Client: My target is an archaeal SprT-like domain-containing protein: MVSTIDYDKYLAKKAASLIRENFQERGVTNLLVVKWGGKWARKLGHIKPLKNNKNSDVEFGSIIEINSLLKDIEVPEYVLDYVLMHELTHYFQGFGSNHERKAKHPHRGGLVDKEIERLGWAEIMKNSEKWLKQNWPKILEKNGKSIYVKPRKFKRKKIKLIKLFDWF

My starting binder is a nanobody: QVQLVESGGGLVQPGRSLRLSCAASGYTVGFNSEAWYRQAPGKQRELVASIDIYGRTDYADSVKGRFTISRDNGKNTVYLQMNSLKPEDTAVYYCNVPRRDYWGQGTQVTVSS

Here is the predicted structure of the unmutated complex.
Amino acid sequence: MVSTIDYDKYLAKKAASLIRENFQERGVTNLLVVKWGGKWARKLGHIKPLKNNKNSDVEFGSIIEINSLLKDIEVPEYVLDYVLMHELTHYFQGFGSNHERKAKHPHRGGLVDKEIERLGWAEIMKNSEKWLKQNWPKILEKNGKSIYVKPRKFKRKKIKLIKLFDWF
Amino acid sequence: QVQLVESGGGLVQPGRSLRLSCAASGYTVGFNSEAWYRQAPGKQRELVASIDIYGRTDYADSVKGRFTISRDNGKNTVYLQMNSLKPEDTAVYYCNVPRRDYWGQGTQVTVSS
């Protein structure tokens, strides 16, 4: 018998497992919601305060939304794991959550990448970024989308860096 | 369309071995966790073995040390090696991809004298 998958429960279960395995000593301290978000060309996920009837602040809750294009079965599961780990790292560094903020800006000084590396995820991060660079355009094309990259008009040496995704 | 096709089941005597195969199409083996479940008549379907994309395996207590899950990405196939079979292992065995809840049609394993 074949049953219909509950994608929301699948994602929440995966996030809970990742928290247990990688952040157990930190603890989840507000209402944390993890769900699928939109189909975004240049954003893999983000975290923000969860709104309620009285106010919208991190003391009540946080919401992590993951790009629903990552549901595609051709996306390796380690890519989804990595994207979740990235947003969970933001959560535990105090961005969009009630944990102590570790920096003024979410990506200052490579703080997320360093933490992911410290947690033992360096190889998964490397493989995920490589896979996304090579395959994300195909996922977008299947969904009638494309990556727009503005032409660089600067002649500076720094033009070799191309930001593929917005991490929020 | 994703298809998972199990094979390798049959009737065997206790103490013998069988190797089940799950050939996949429309889906790349190794890109997701894969699992084997079994269901005996009148019983609930139970997890037998799983393998994640990092190669980590997990087994039901009743089969630990006797069964081994593996995959061959080049053949796009998942395997279950079943050694030291017991009558209690009699069931329909199903291949599964938990992320998308894909299931095969099942293959019957009967362990009997």
């Amino acid at each position: 018998m074949v049953s219909t998958i509950d994608y929301d429960k699948y994602l929440a279960k995966k996030a809970a497992s990742l928290i247990r395995e990688n952040f157990q000593e930190r603890g989840v301290t507000n209402l944390l919601v993890v769900k699928w978000g939109g189909k975004w060309a240049r954003k893999l996920g983000h975290i923000k305060p969860l709104k309620n009837n009285k106010n919208s602040d991190v003391e009540f809750g946080s919401i992590i939304e993951i790009n629903s294009l990552l549901k595609d079965i051709e996306v390796p599961e380690y890519v989804l794991d990595y994207v979740l780990m990235h947003e969970l790292t933001h959560y535990f560094q105090g961005f969009g959550s009630n944990h102590e903020r570790k920096a003024k800006h979410p990506h200052r000084g490579g703080l997320v990448d360093k933490e992911i590396e410290r947690l033992g995820w360096a190889e998964i991060m490397k493989n995920s970024e490589k896979w996304l660079k090579q395959n994300w355009p195909k996922i977008l094309e299947k969904n009638g989308k494309s990556i727009y990259v503005k032409p660089r008009k600067f002649k500076r040496k720094k033009i070799k860096l191309i930001k593929l995704f917005d991490w929020f | 369309q994703v298809q998972l096709v199990e094979s390798g089941g049959g009737l065997v005597q206790p103490g013998r071995s069988l190797r089940l195969s799950c050939a996949a199409s429309g889906y790349t083996v190794g890109f997701n966790s894969e699992a084997w479940y079994r269901q005996a008549p009148g019983k609930q379907r139970e997890l037998v073995a799983s393998i994640d994309i990092y190669g980590r395996t997990d087994y039901a207590d009743s089969v630990k040390g006797r069964f081994t899950i593996s995959r061959d990405n080049g053949k796009n196939t998942v395997y279950l090696q079943m050694n030291s079979l017991k009558p209690e292992d009699t069931a329909v065995y199903y291949c599964n991809v938990p992320r998308r809840d894909y299931w095969g049609q099942g293959t019957q394993v009967t362990v009997s004298s």

Which site are we looking at?

Consultant: It spans the target's loop from D72 to P76, plus helical residues Y7, Y10, K71, E77, Y78, D81, I124 and W131. Numbering is sequential along each chain, with no antibody scheme. All structures and binding effects here are inferred by computation, not observed. The starting nanobody, our first incumbent, has no reliable pose.

Client: What does Y54W do in the binder's CDR2?

Consultant: Y54 has no assignable contacts yet. The predicted effect is negative. The larger ring leaves the pose unresolved, so contacts offer no explanation.

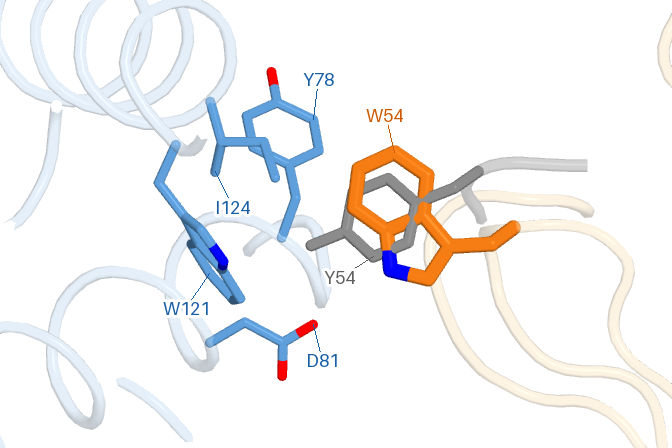
Y54W near target Y78, D81, W121 and I124, with the old side chain gray, the new one orange and target residues blue. Each close-up shows one of several predicted models, with close polar atoms joined by dashes; the text goes by what most predictions agree on, which may be fewer bonds.

Client: And I53L next door?

Consultant: I53 likewise has no known partners. Predicted binding is weaker. Rearranging the same bulk yields no dependable pose, and the starting design stays.

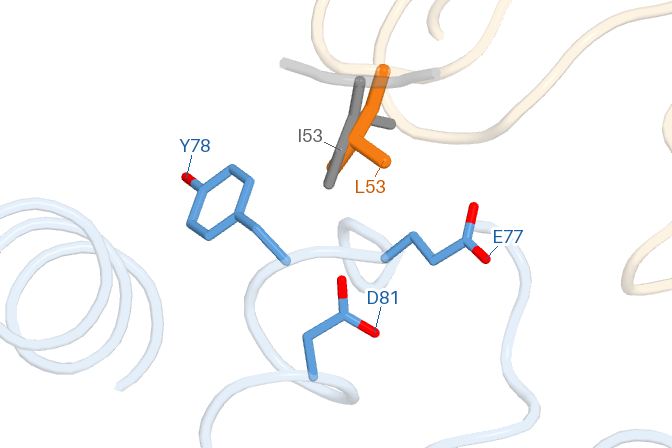
I53L near target E77, Y78 and D81.

Client: What about N32H in CDR1?

Consultant: N32's contacts are also undefined. This mutation is predicted to be beneficial, and the mutant becomes the incumbent. A pose emerges with H32 against target I73, hydrogen-bonded to its backbone. The ring probably suits this loop by combining a packing surface with polar nitrogens.

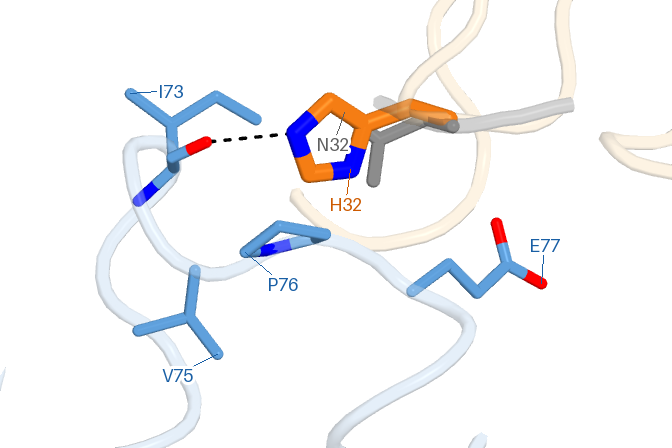
N32H beside target I73, V75, P76 and E77.

Client: With H32 in place, how does I53A fare?

Consultant: I53 rests against target E77 and Y78. Predicted binding is much stronger, so A53 is carried forward. Alanine touches only E77, but binder F31 now reaches target E74, while H32 adds packing on E77 and a hydrogen bond to the V75 backbone. Binder S33 loses its bonds to E77, and binder V2 leaves I73. Removing bulk may let CDR1 seat better, which leucine would not allow.

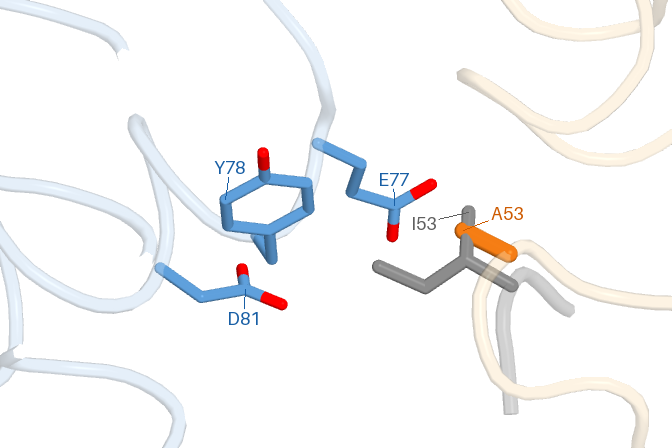
I53A beside target E77, Y78 and D81.

Client: What happens with D101F in CDR3?

Consultant: D101 only grazes target M1 and I5. The predicted effect is strongly negative. Phenylalanine lies against target V2, D6 and Y10, but the pose shifts and the CDR1 contacts just gained disappear. The new packing seems to draw the binder out of a better arrangement.

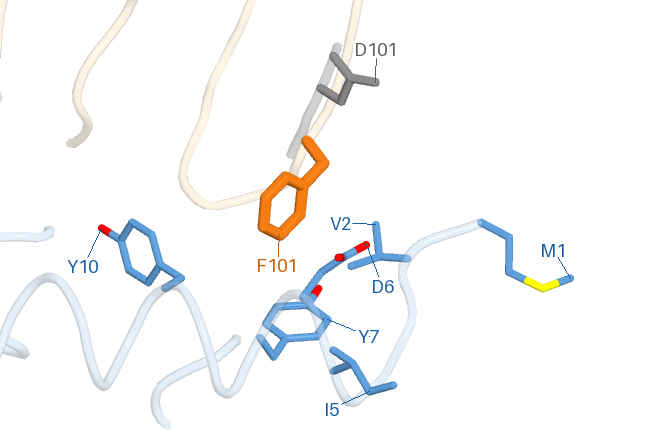
D101F with target M1, V2, I5, D6, Y7 and Y10.

Client: And its neighbor, R100Q?

Consultant: R100 leans on target Y7 and I73 and hydrogen-bonds to the K71 backbone. The mutation is predicted to be deleterious. Glutamine retains K71 and I73 but loses Y7. The pose moves, again undoing the recent CDR1 gains, which may be the real cost.

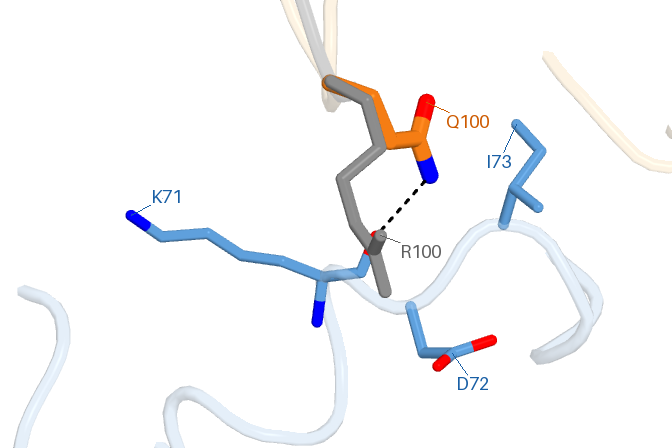
R100Q near target K71, D72 and I73, with the old binder laid onto the new pose.

Client: What does F31G do in CDR1?

Consultant: F31 sits against target E74 and P76, and its backbone hydrogen-bonds to that of E77. Predicted binding is far weaker, with no credible pose. Glycine removes the ring and adds flexibility, probably unsettling both packing and backbone pairing.

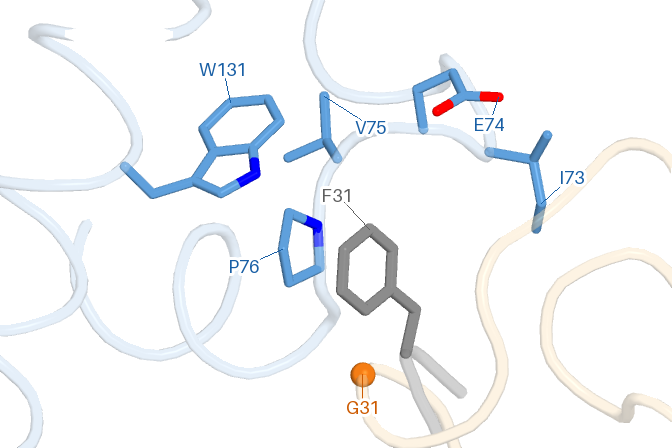
F31G with target I73, E74, V75, P76 and W131.

Client: Suppose we revert position 32 with H32N?

Consultant: H32 bonds to the backbones of target I73 and V75 and packs against I73 and E77. The predicted effect is sharply negative. Asparagine keeps only the E77 packing, and binder A53 loses contact with E77. The shorter side chain apparently cannot span the loop.

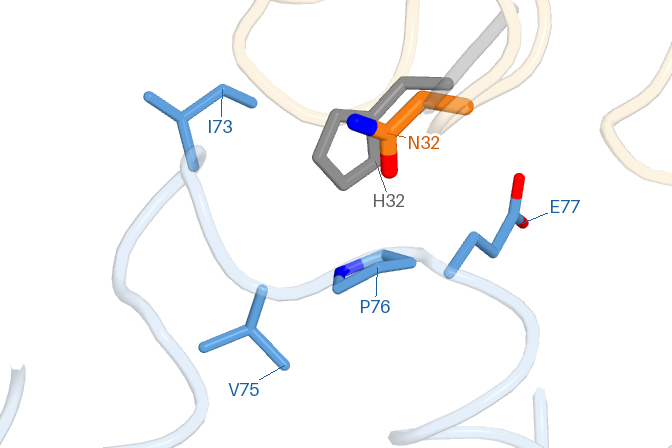
H32N beside target I73, V75, P76 and E77.

Client: What about R100G?

Consultant: That removes the arginine touching target Y7, K71 and I73. It is predicted to be neutral, so the incumbent stands. Glycine merely brushes target I5 and Y7, while binder H32 gains packing on P76 and trades its E77 packing for a hydrogen bond. Such adjustments may compensate, and arginine's contacts look dispensable.

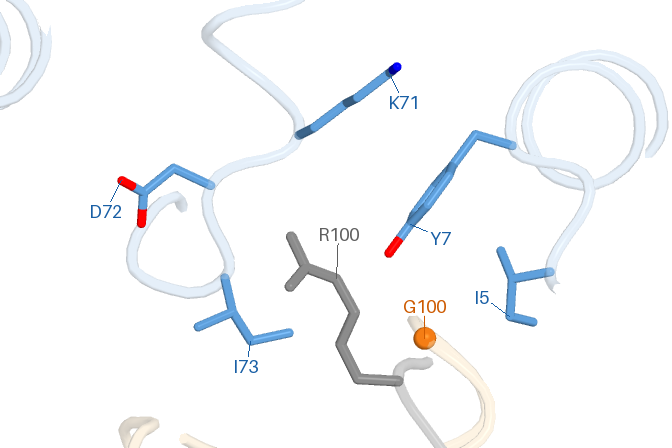
R100G with target I5, Y7, K71, D72 and I73.

Client: And P98D, also in CDR3?

Consultant: P98 has no persistent target contact. The predicted effect is positive, and D98 joins H32 and A53 in the incumbent. Aspartate sits near target E77, a like-charge pairing that cannot explain the gain. Binder Y102 now meets target I73, while binder R99 leaves Y10. Replacing the rigid proline may let CDR3 settle differently.

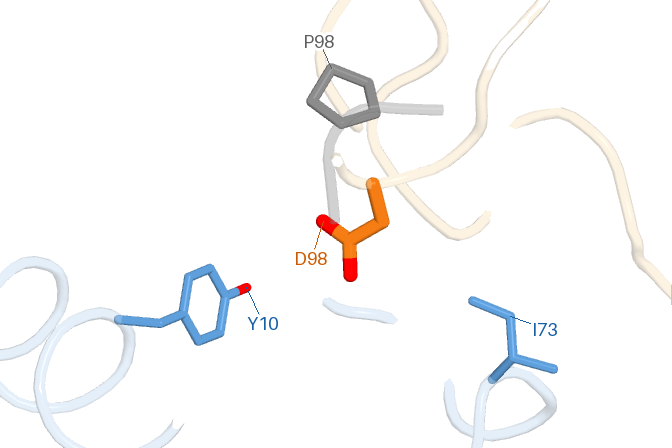
P98D with target Y10 and I73.

Client: How does F31I compare with that incumbent?

Consultant: F31 still covers target E74 and P76 and pairs with the E77 backbone. Predicted binding is weaker. Isoleucine keeps these contacts, so the cause is unclear, though a flat ring may fit against proline better than a branched chain does.

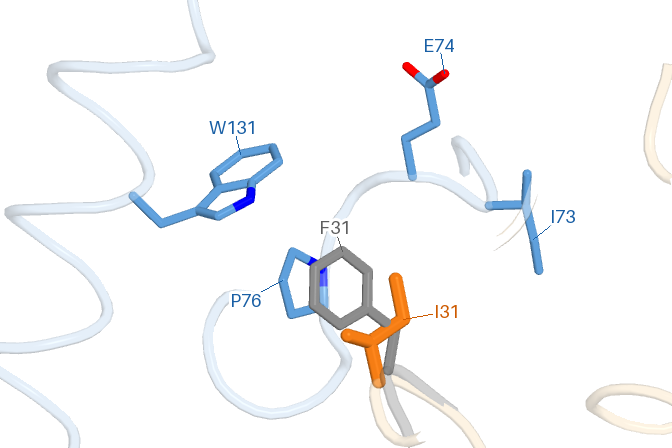
F31I with target I73, E74, P76 and W131.

Client: What about H32K?

Consultant: H32 engages target I73, V75 and E77 as before. The change is predicted to be neutral, and histidine stays. Lysine keeps the I73 packing and V75 backbone bond, loses the I73 bond, and forms a salt bridge with E77. The binder's framework picks up target M1 and V2, while its Y102 leaves I73. Reach and a hydrogen-bond donor seem to be what lysine and histidine both supply.

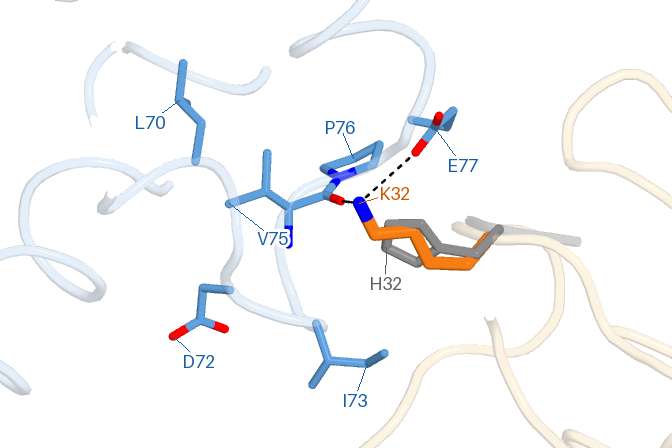
H32K with target L70, D72, I73, V75, P76 and E77.

Client: And Y54R in CDR2?

Consultant: Y54 lies against target Y78 and hydrogen-bonds to D81. The mutation is predicted to be highly deleterious, and no reliable pose remains. Arginine could in principle pair with D81, but the spot seems to prefer tyrosine's shape and hydroxyl, consistent with the tryptophan result.

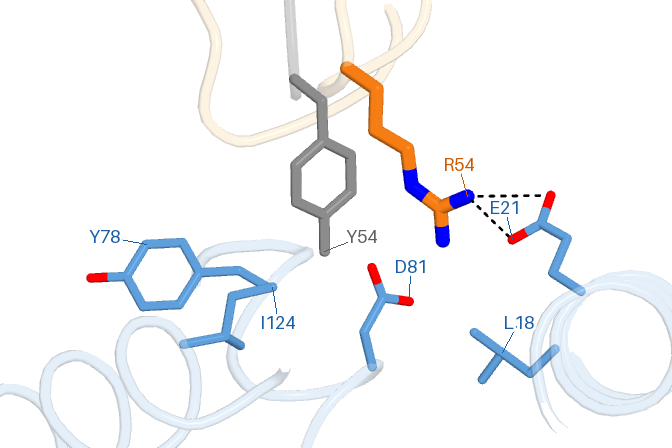
Y54R with target L18, E21, Y78, D81 and I124.

Client: What does H32N do now that D98 is present?

Consultant: It replaces the same histidine spanning target I73, V75 and E77. Predicted binding is much weaker, and this time the pose is unresolved. D98 apparently cannot make up for losing that hold on the loop.

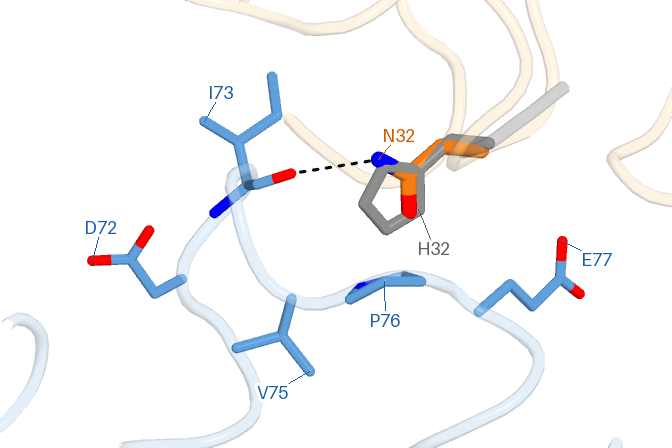
H32N with target D72, I73, V75, P76 and E77.

Client: And F31K?

Consultant: The ring being replaced rests on target E74 and P76. The predicted effect is strongly negative, with no trustworthy pose. Despite the nearby glutamates, this position seems to need hydrophobic packing more than positive charge.

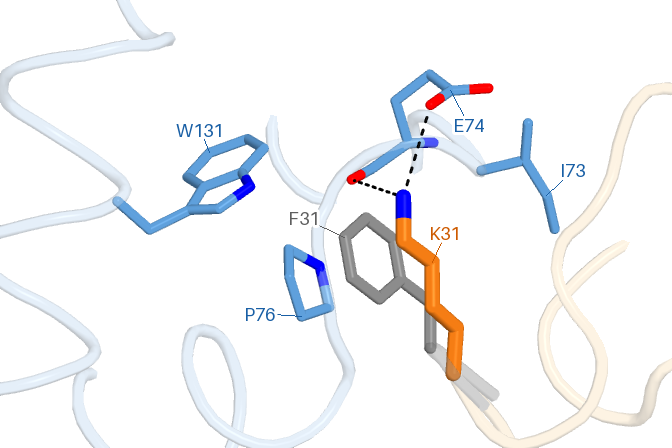
F31K with target I73, E74, P76 and W131.

Client: What about R100N?

Consultant: In this incumbent, R100 touches target I73 and bonds to the K71 backbone. The mutation is predicted to be deleterious. Asparagine keeps I73 but bonds to Y7 instead, and binder H32 gains contacts with P76 and E77. Since glycine was tolerated earlier, losing the K71 bond is an unconvincing explanation, and the cause remains open.

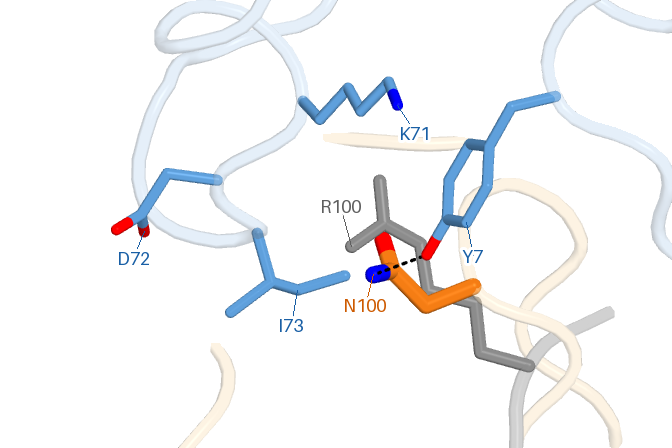
R100N with target Y7, K71, D72 and I73.

Client: Which design is best overall?

Consultant: The one carrying N32H, I53A and P98D. Its predicted binding is much stronger than the starting design's, and its modelled interface is moderately confident: QVQLVESGGGLVQPGRSLRLSCAASGYTVGFHSEAWYRQAPGKQRELVASIDAYGRTDYADSVKGRFTISRDNGKNTVYLQMNSLKPEDTAVYYCNVDRRDYWGQGTQVTVSS

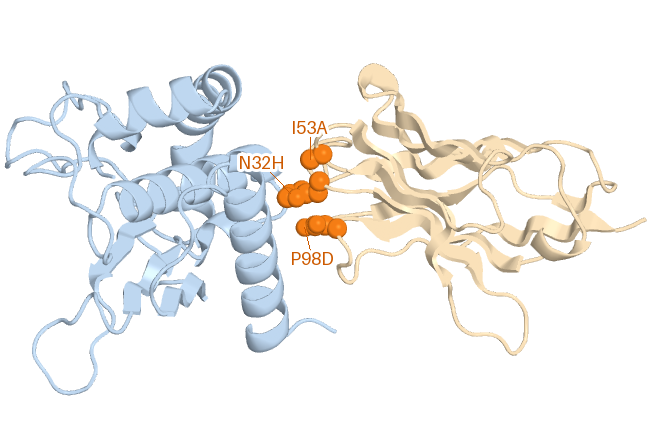
The final complex, with the target pale blue, the binder pale orange and side chains that differ from the start as orange spheres.

Client: So what does this target want from a binder?

Consultant: The predictions favor a close fit along target I73 to E77, mainly through CDR1. Binder position 31 does best with phenylalanine over E74 and P76. Position 32 needs a donor that reaches the loop's backbone while packing on I73, as histidine and lysine do. In CDR2, they favor small alanine at 53 and tyrosine at 54, meeting target Y78 and D81. Binder Y27, R100 and Y102 surround target I73, although R100 looks replaceable by glycine. Aspartate outperforms proline at 98, for uncertain reasons.

The predictions argue against glycine, lysine or isoleucine at 31, asparagine at 32, bulk at 53, tryptophan or arginine at 54, amide side chains at 100, and phenylalanine at 101. They give little reason to add positive charge simply because the site is acidic, or to seek new contacts at the expense of CDR1's hold on the loop.